# Mutating an antibody Fv against a PepSY domain protein

The target was a PepSY domain-containing protein from Rhizobiaceae.

Target sequence: MPATRILASGAMLAALASPALADEINMTPAITKTLTAAIRANDFECPVAKMAWTKEPTARGSIFKVRCGPDDGTGDVFVFAYRVTLTPSERLIVEEWE

Starting Fv, with VH and VL each numbered sequentially: VH: EVQLVESGGGLVQPGGSLRLSCAASGFTFSDYDMHWVRQAPGKGLEWVAATDPSTGSTTYADSVKGRFTISADTSKNTAYLQMNSLRAEDTAVYYCARDSIGLFGLIDYWGQGTLVTVSS VL: DIQMTQSPSSLSASVGDRVTITCRASQSVYNFLAWYQQKPGKAPKLLIYSALLLKSGVPSRFSGSRSGTDFTLTISSLQPEDFATYYCQQNYDGYTFGQGTKVEIK

The predicted pose of the binder on its target:
């Protein structure tokens, strides 16, 4: 298992810089639950989804960038993110975001 | 084939109670959120309540909080809506529905509905 | 509490017409919006999810669009089977439906 580092406060500020084409979602309990469950169901490490960004759906589907982090009530997030895609065939695909 | 069958509707006086049932088949019941949505005669759709059968988590529309209770019994593949303190404005066809992927509004399977009439 | 204001309440149209129905959210719901079709005496049918994505089996004459908090359902060439009532629903926070738009034969 690769060493997943938690972003420090300063690094978290840099990580909050949105991708060019996406809006940061104000997380709700339902969104947190659904994204966390989807990422875990695909055997990725996600104690809890903490941040997410979305953009306009395309021919590839509806795409979310998600940062998970420890389930500790903090704003701390892992150093890398996941891509959660709802495809036009109505399936969820989860990948590492680069 | 996914099927949802509502039952338990009927005529009830104001202040009364009814329990609706939604029997589900053709899918793994605990994998999907279940919803109740109602429609008064000649009116639009109104979301009522949702539950996650795997956790027992629930949410309610403000119009029914404190009066209605949604639940699910995974051993019977059945969702329920307990309706107490019924009022005339609760008169509606009540649908149960399956939420295939809640984040994306995929409420894609609906039952036939059961009519509840609240009248003196 | 997120309100969904749908317009028009009803419209009359002929087979072949282009029909546009709008829905406005009282706050940002991002792309968490769905469109449903309902015929009399039947349960609703999901048409569009994620504001723009077509449910499998739904004809390609149906499309959705978003501009900020304004959402549009378009039927590019109305068919006889499309005379129905259409509802938007947000599912960002809660599950609020618009009040519906009845599409009638002219």
């Amino acid at each position: 298992m690769p060493a997943t580092r938690i972003l420090a406060s300063g690094a978290m500020l840099a990580a909050l810089a949105s991708p060019a084409l996406a809006d940061e979602i104000n997380m709700t309990p339902a969104i947190t639950k659904t994204l966390t469950a989807a990422i875990r169901a695909n055997d990725f490490e996600c104690p809890v989804a903490k941040m997410a960004w979305t953009k306009e759906p395309t021919a590839r589907g509806s795409i979310f960038k998600v940062r998970c982090g420890p389930d500790d009530g903090t704003g701390d997030v892992f150093v890398f993110a996941y891509r959660v895609t709802l495809t036009p065939s109505e399936r969820l695909i989860v990948e590492e975001w680069e | 084939e996914v099927q949802l069958v509502e039952s338990g509707g009927g005529l009830v006086q104001p202040g009364g109670s009814l329990r609706l049932s939604c029997a589900a088949s053709g899918f793994t019941f605990s994998d999907y959120d279940m919803h109740w949505v109602r429609q008064a005669p000649g009116k639009g759709l109104e979301w009522v309540a949702a539950t996650d059968p795997s956790t027992g988590s629930t949410t309610y529309a403000d119009s029914v909080k404190g009066r209605f209770t949604i639940s699910a019994d995974t051993s019977k593949n059945t969702a329920y809506l307990q309706m107490n303190s019924l009022r005339a404005e609760d008169t509606a066809v009540y649908y149960c529905a399956r939420d295939s992927i809640g984040l994306f509004g995929l409420i894609d399977y609906w039952g036939q509905g059961t009519l509840v009439t609240v009248s003196s | 509490d997120i309100q969904m204001t749908q317009s028009p309440s009803s419209l009359s149209a002929s087979v072949g017409d282009r029909v546009t129905i709008t829905c406005r959210a009282s706050q940002s719901v991002y792309n968490f919006l769905a469109w449903y079709q309902q015929k009399p005496g039947k349960a609703p049918k999901l048409l569009i999810y994620s504001a723009l994505l077509l449910k499998s089996g739904v004809p390609s004459r149906f499309s959705g669009s978003r501009s900020g908090t304004d959402f549009t359902l378009t039927i590019s060439s109305l068919q006889p089977e499309d005379f129905a009532t259409y509802y938007c629903q947000q599912n960002y926070d809660g599950y609020t439906f618009g009040q519906g738009t009845k599409v009638e034969i002219k």

All structures here, and all gains, losses and ties in binding, were computed rather than measured.

## 1. VL F32L

The starting design served as the first reference. F32L replaced VL Phe32, a CDR-L1 residue whose ring rested against the target's Ile25, Ile31 and Phe64.

The variant was predicted to bind less avidly than the reference and was dropped. Leucine only grazed target Ile31 and Phe64 and no longer reached Ile25. It is hydrophobic too, but was probably too small to cover this patch as the ring had.

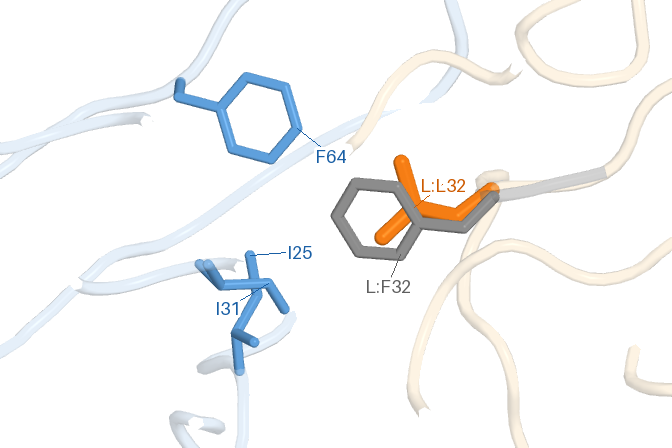
VL F32L beside target Ile25, Ile31 and Phe64, with the old side chain in gray, the new one in orange and target residues in blue. Each close-up shows one of several predicted models, with close polar atoms joined by dashes; the text counts only contacts that most of the models share.

## 2. VL Y92F and D93E

Both mutations fell in CDR-L3. VL Tyr92 hydrogen-bonded to the backbone of target Asn26 and leaned on Thr28 and Ile31, while VL Asp93 had no lasting contact with the target.

Scored against the reference, the pair's predicted binding was judged worse. Phe92 kept the packing but lost the hydrogen bond, Glu93 found no partner, and VL Leu53 slipped off target Ser62. The missing hydroxyl was a plausible cause, though the two mutations were not separated.

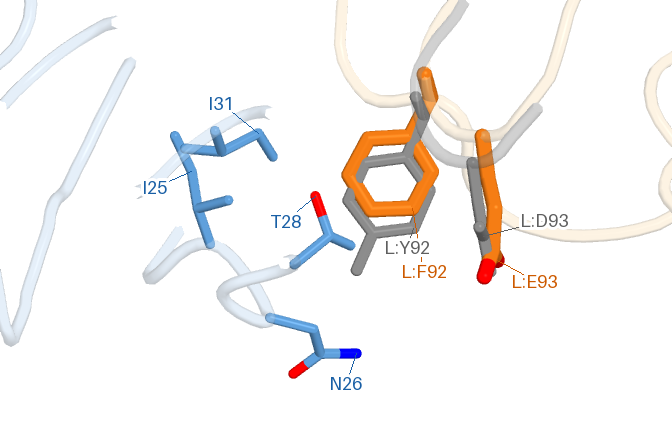
VL Y92F and D93E, with target Ile25, Asn26, Thr28 and Ile31.

## 3. VL L53N

VL Leu53, in CDR-L2, lay across the target's Pro57, Gly61 and Ser62. L53N put a polar side chain of similar size in its place.

Relative to the reference, this made the modelled interaction weaker. Asn53 formed a hydrogen bond to target Ser62 but gave up the leucine's packing, and VL Phe32 lost touch with target Ile25. The new bond apparently did not repay the lost nonpolar contact, perhaps because an amide must shed water to form it.

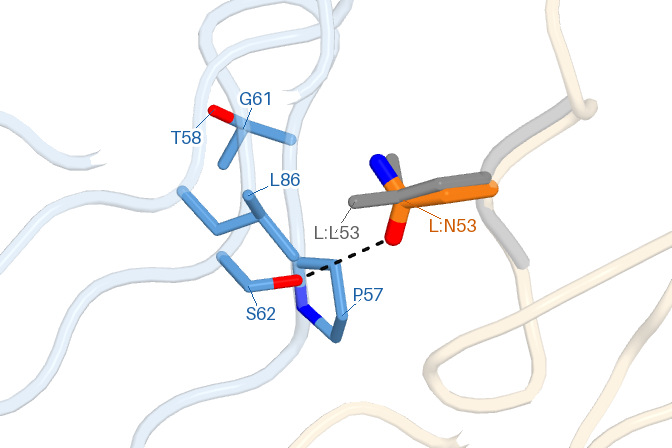
VL L53N, with target Pro57, Thr58, Gly61, Ser62 and Leu86.

## 4. VL S50Y and Y92Q

VL Ser50, in CDR-L2, just brushed target Pro57, Ser62 and Leu86, and here became a bulky tyrosine. VL Tyr92, the partner of target Asn26, Thr28 and Ile31, became glutamine.

Compared with the reference, the pair was predicted to reduce affinity sharply. The complex could not be modelled reliably, so there were no new contacts to read. Crowding at VL position 50, loss of the ring at 92, or both could have been responsible.

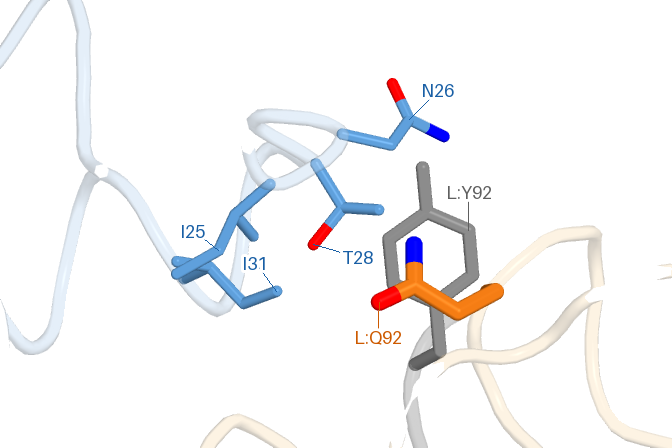
VL Y92Q, with target Ile25, Asn26, Thr28 and Ile31.

## 5. VL Y30M

VL Tyr30, in CDR-L1, sat against target Asp23, Ile25 and Thr54 and hydrogen-bonded to the backbone of Glu24 and Asn26. Y30M substituted a flexible, nonpolar chain.

Once the mutation was made, the predicted interaction was badly undermined. Met30 still touched target Asp23 and Ile25, but the hydrogen bonds and the Thr54 contact were gone. VL Asn31, Phe32 and Leu53 also lost contacts, and new ones to target Thr28 and Thr34 did not compensate. The tyrosine seemed to hold the target's loop in place for its neighbors as well.

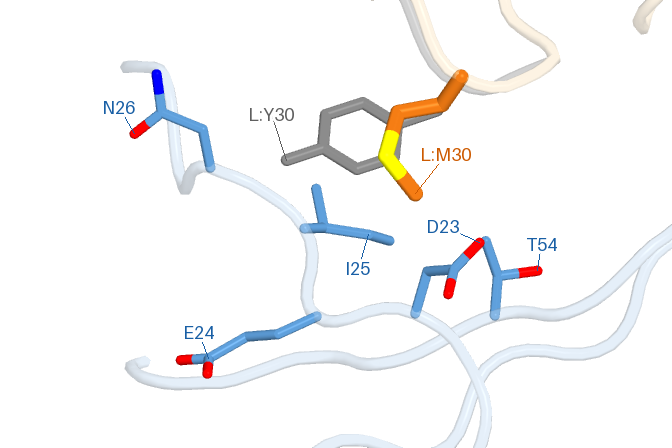
VL Y30M, with target Asp23, Glu24, Ile25, Asn26 and Thr54.

## 6. VL S56P and Y92H

VL Ser56, in CDR-L2, hydrogen-bonded to target Glu90 through both backbone and side chain. Its change to proline was combined with histidine in place of VL Tyr92, which contacted target Asn26, Thr28 and Ile31.

With these mutations, the complex was expected to be less stable than the reference. Pro56, which has neither a backbone NH nor a hydroxyl, merely rested against target Glu90. His92 kept the bond to target Asn26 and added a backbone bond to Thr28, but lost the tyrosine's packing. Either loss could have mattered, and the starting design remained the reference.

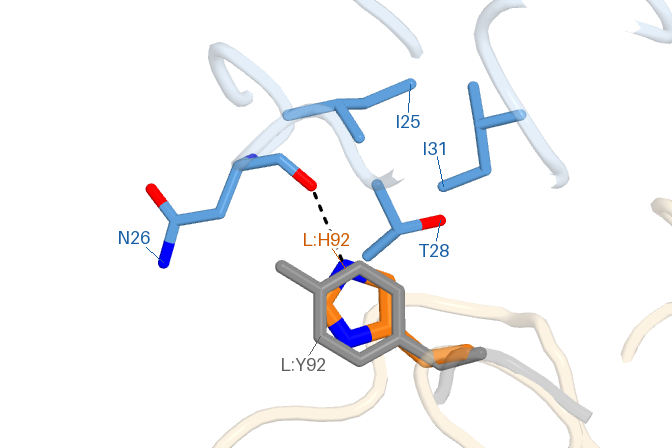
VL Y92H, with target Ile25, Asn26, Thr28 and Ile31.

## 7. VH G102D

VH Gly102, in CDR-H3, made no consistent contact with the target. G102D added a short acidic side chain there.

The variant was predicted to bind more avidly than the reference and took its place. Asp102 settled against target Leu92, and the loop's contacts rearranged. VH Ile101 left Leu92 for target Lys33 and Thr34, forming a backbone hydrogen bond to the latter. VH Leu103 let go of target Ile31, and VH Phe104 of Leu92.

Aspartate is no natural partner for leucine, and it formed no salt bridge. The gain may instead have come from reseating the loop, since replacing glycine restricts the shapes a backbone can take.

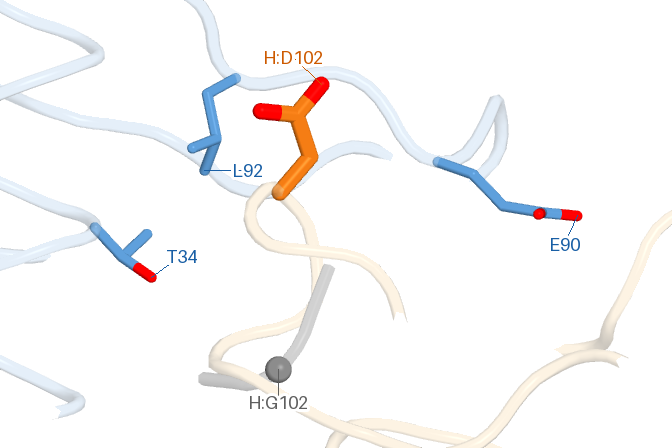
VH G102D, with the old binder laid onto the new pose, beside target Thr34, Glu90 and Leu92.

## 8. VL N31Y and D93N

In the new reference, VL Asn31 of CDR-L1 hydrogen-bonded to target Thr54, Ser62 and the Lys55 backbone, and touched Pro57. It became tyrosine, while VL Asp93, still without a regular partner, became asparagine.

The pair was scored against the reference, and its predicted binding came out worse. Tyr31 lay along target Lys55, Glu56 and Pro57 with none of the old hydrogen bonds, and Asn93 touched target Thr28. Nearby, VL Tyr49 lost a hydrogen bond to the backbone of target Glu90. Trading polar bonds for packing at VL position 31 was a possible cause.

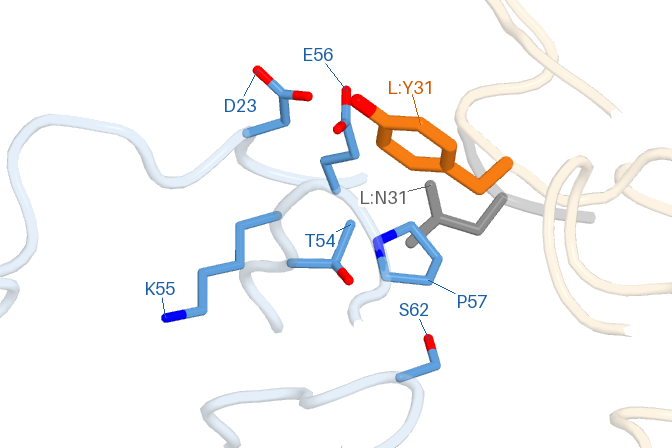
VL N31Y, modelled together with D93N, beside target Thr54, Lys55, Glu56, Pro57 and Ser62.

## 9. VL N31Y

This trial made N31Y alone, again replacing the VL asparagine that bonded to target Thr54, Lys55 and Ser62.

Relative to the reference, it made the computed interaction much weaker. Tyr31 lay along target Lys55, Glu56 and Pro57 as before, and VH Ile101 lost its Lys33 contact and its bond to Thr34. The site appeared to need a compact hydrogen-bonding group. D93N may have softened the loss in trial 8, but the contacts did not show how, since VL Asp93 reached target Thr28 here too.

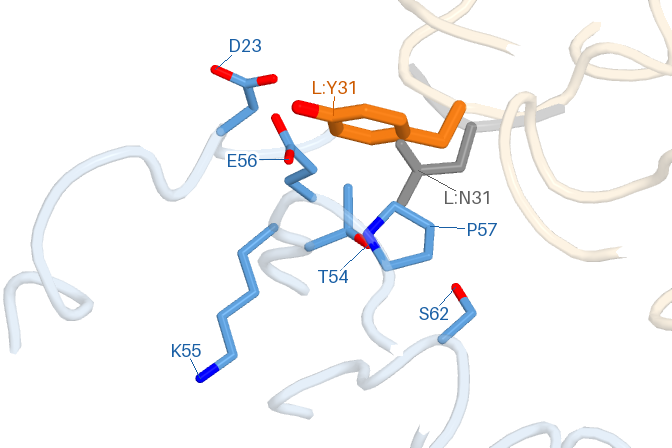
VL N31Y, with target Asp23, Thr54, Lys55, Glu56, Pro57 and Ser62.

## 10. VH S54G and VL N31Y

VH Ser54, in CDR-H2, had no persistent contact with the target. It became glycine, alongside the same replacement of the hydrogen-bonding VL Asn31.

Compared with the reference, the pair was predicted to reduce affinity greatly. Gly54 also stayed clear of the target, and Tyr31 repeated its earlier packing. VH Ile101 suffered the same losses as in trial 9, and VH Asp102 left target Leu92. N31Y had caused a large drop by itself, and S54G offered no evident rescue.

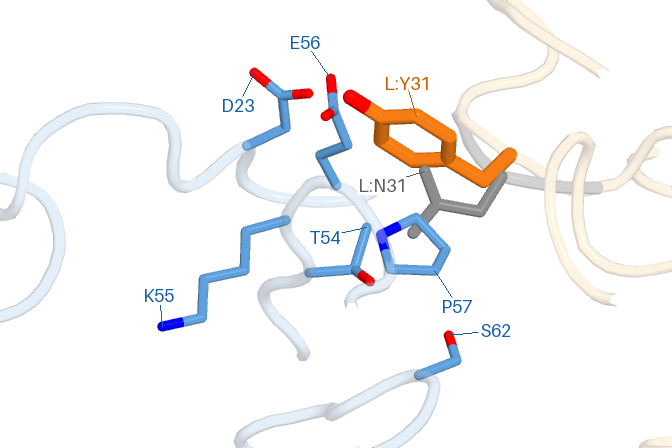
VL N31Y, modelled together with VH S54G, beside target Thr54, Lys55, Glu56, Pro57 and Ser62.

## 11. VL Y92W

Y92W enlarged the ring of VL Tyr92, which bonded to the backbone of target Asn26 and rested on Thr28 and Ile31.

With this mutation in place, the predicted interaction was severely undermined, and no trustworthy binding geometry emerged. Tryptophan may have been too bulky, or unable to place its hydrogen-bond donor where the hydroxyl had been. As the only lone mutation at this position, it gave the clearest sign that an aromatic ring was not enough.

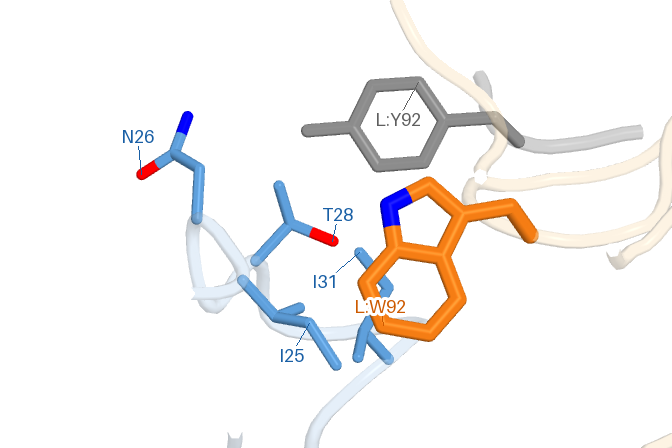
VL Y92W, with target Ile25, Asn26, Thr28 and Ile31.

## 12. VL Y30N and L52H

VL Tyr30 contacted target Asp23, Ile25 and Thr54 and bonded to the Glu24 and Asn26 backbone. VL Leu52, in CDR-L2, covered target Pro57 and Thr58. They became asparagine and histidine, respectively.

Given both mutations, the complex was expected to be far less stable than the reference. Its structure was too uncertain to interpret. Losing Tyr30 had already been costly in trial 5, and asparagine lacks its reach, but L52H may also have contributed.

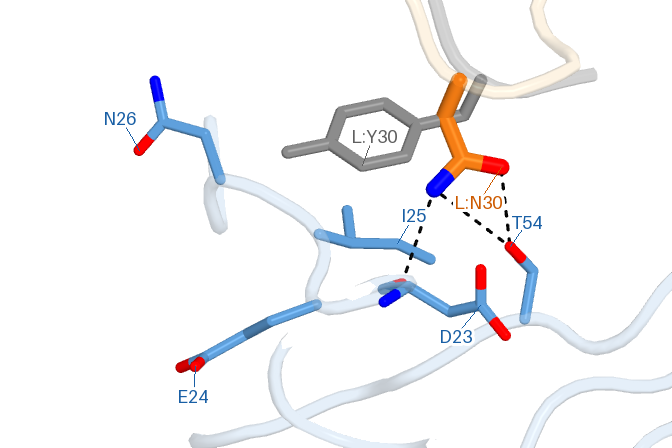
VL Y30N, with target Asp23, Glu24, Ile25, Asn26 and Thr54.

## 13. VL Y49F and A51V

VL Tyr49, a framework residue, lay against target Leu86 and Glu90 and hydrogen-bonded to the backbone of Thr87, Pro88 and Glu90. Y49F removed its hydroxyl, while A51V enlarged VL Ala51, a CDR-L2 residue that skimmed target Pro57.

The variant was predicted to bind more avidly than the reference and was carried forward in its place. Phe49 nestled against target Leu86, Pro88 and Glu90 without the hydrogen bonds, and Val51 still only skimmed Pro57. VL Asn31 lost its bond to target Ser62, and VL Ser56 its backbone bond to Glu90.

The contacts did not readily explain the gain. A nonpolar ring may have suited the site, or valine may have steadied CDR-L2, but neither mutation was tested alone.

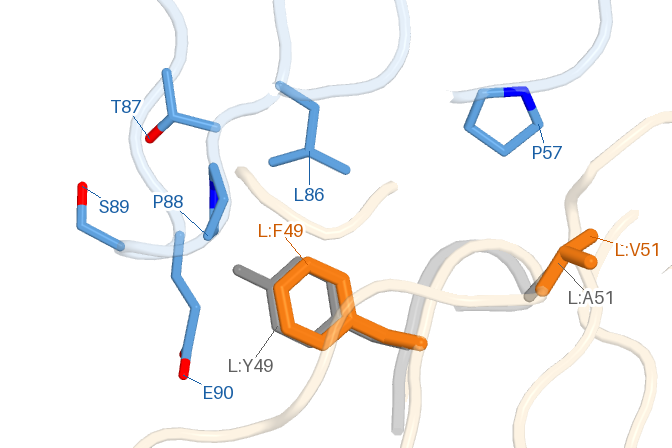
VL Y49F and A51V, with target Pro57, Leu86, Thr87, Pro88 and Glu90.

## 14. VH D33E and VL L54Y

VH Asp33, in CDR-H1, had begun in a salt bridge with target Lys33 but by now only brushed it. VL Leu54, in CDR-L2, made glancing contact with target Pro88. They became glutamate and tyrosine, respectively.

Scored against the reference, the pair's predicted binding was judged far worse. Glu33 held no contact, and Tyr54 did no more than the leucine had. VH Ile101 lost its packing with target Lys33 and Thr34, and VL Leu53 left Ala59. The larger side chains may have disturbed nearby loops, though these changes did not account well for so large a drop.

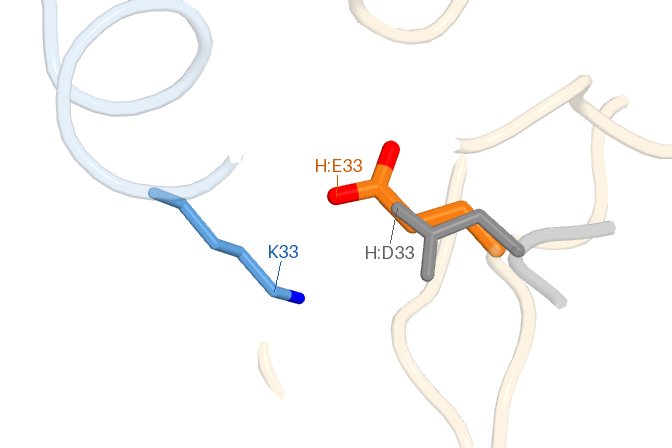
VH D33E, with target Lys33.

## 15. VH L103G

VH Leu103, in CDR-H3, now rested against target Leu86 and Glu90. L103G removed its side chain.

Relative to the reference, the modelled interaction was neither clearly stronger nor weaker, and the mutation was not kept. Gly103 hardly reached those residues, and VH Ile101 left target Lys33 and Thr34. However, VH Asp102 gained contact with target Arg91 and a bond to the Leu92 backbone, and VH Phe104 returned to Leu92. The loop seemed to have found a comparable fit.

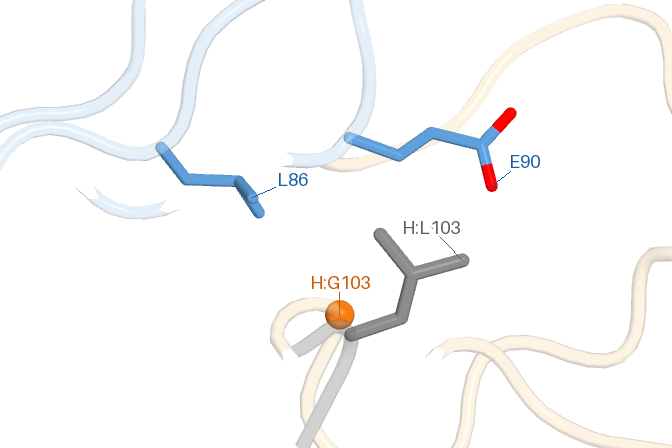
VH L103G, with target Leu86 and Glu90.

## 16. VL S50I

S50I put a branched hydrophobic side chain in place of VL Ser50, which lightly touched target Pro57, Ser62 and Leu86.

Compared with the reference, it was predicted to leave affinity about the same, and the reference stood. Ile50 fitted against target Pro57 and Leu86. There was evidently room for it, but the contacts did not explain why the added packing brought no gain.

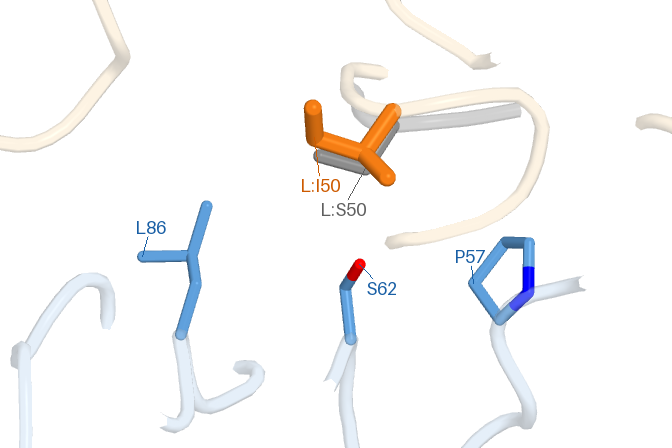
VL S50I, with target Pro57, Ser62 and Leu86.

## What the predictions favored

The best design came from trial 13 and carried VH G102D, VL Y49F and VL A51V. It was predicted to bind far better than the start, with a confidently modelled interface.

Final Fv: VH: EVQLVESGGGLVQPGGSLRLSCAASGFTFSDYDMHWVRQAPGKGLEWVAATDPSTGSTTYADSVKGRFTISADTSKNTAYLQMNSLRAEDTAVYYCARDSIDLFGLIDYWGQGTLVTVSS VL: DIQMTQSPSSLSASVGDRVTITCRASQSVYNFLAWYQQKPGKAPKLLIFSVLLLKSGVPSRFSGSRSGTDFTLTISSLQPEDFATYYCQQNYDGYTFGQGTKVEIK

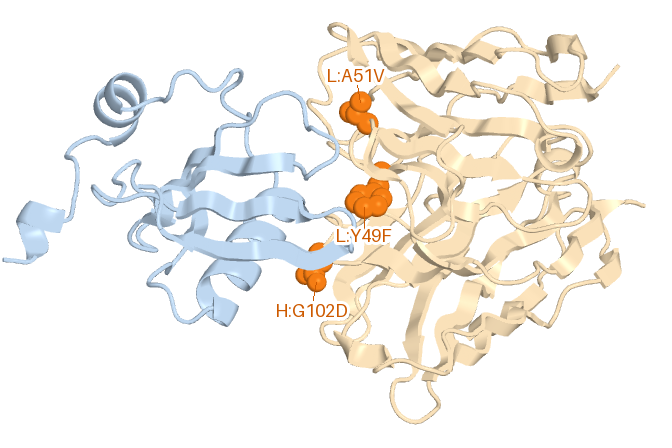
The whole final complex, with the target in pale blue, the binder in pale orange and the side chains that differ from the start as orange spheres.

The predictions favored tyrosines at VL positions 30 and 92, combining packing with hydrogen bonds to the target's backbone at Glu24 and Asn26. They also favored a compact polar residue at VL 31, bonded to the target's Lys55 backbone, and a phenylalanine at VL 32, covering target Ile31 and Phe64.

Along the target's Pro57 to Gly61 loop, the best design kept leucines at VL 52 and 53. Against target Leu86, Pro88 and Glu90, phenylalanine at VL 49 was favored in combination with valine at 51. In CDR-H3, aspartate was preferred to glycine at VH 102, with VH Ile101 lying against target Lys33 and Thr34.

Other contacts were never tested directly. VH Phe104 filled the largely hydrophobic patch of target Ile31, Thr34, Leu35, Phe64 and Leu86, and salt bridges joined VH Asp52 to target Lys33 and VL Lys55 to target Glu90. VH Asp108 sat near that same glutamate, a possible source of repulsion.

VH 103 tolerated glycine and VL 50 tolerated isoleucine, without predicted benefit. The predictions argued against replacing either tyrosine, putting a bulky ring at VL 31, shrinking VL Phe32, or trading the packing of VL Leu53 for a hydrogen bond.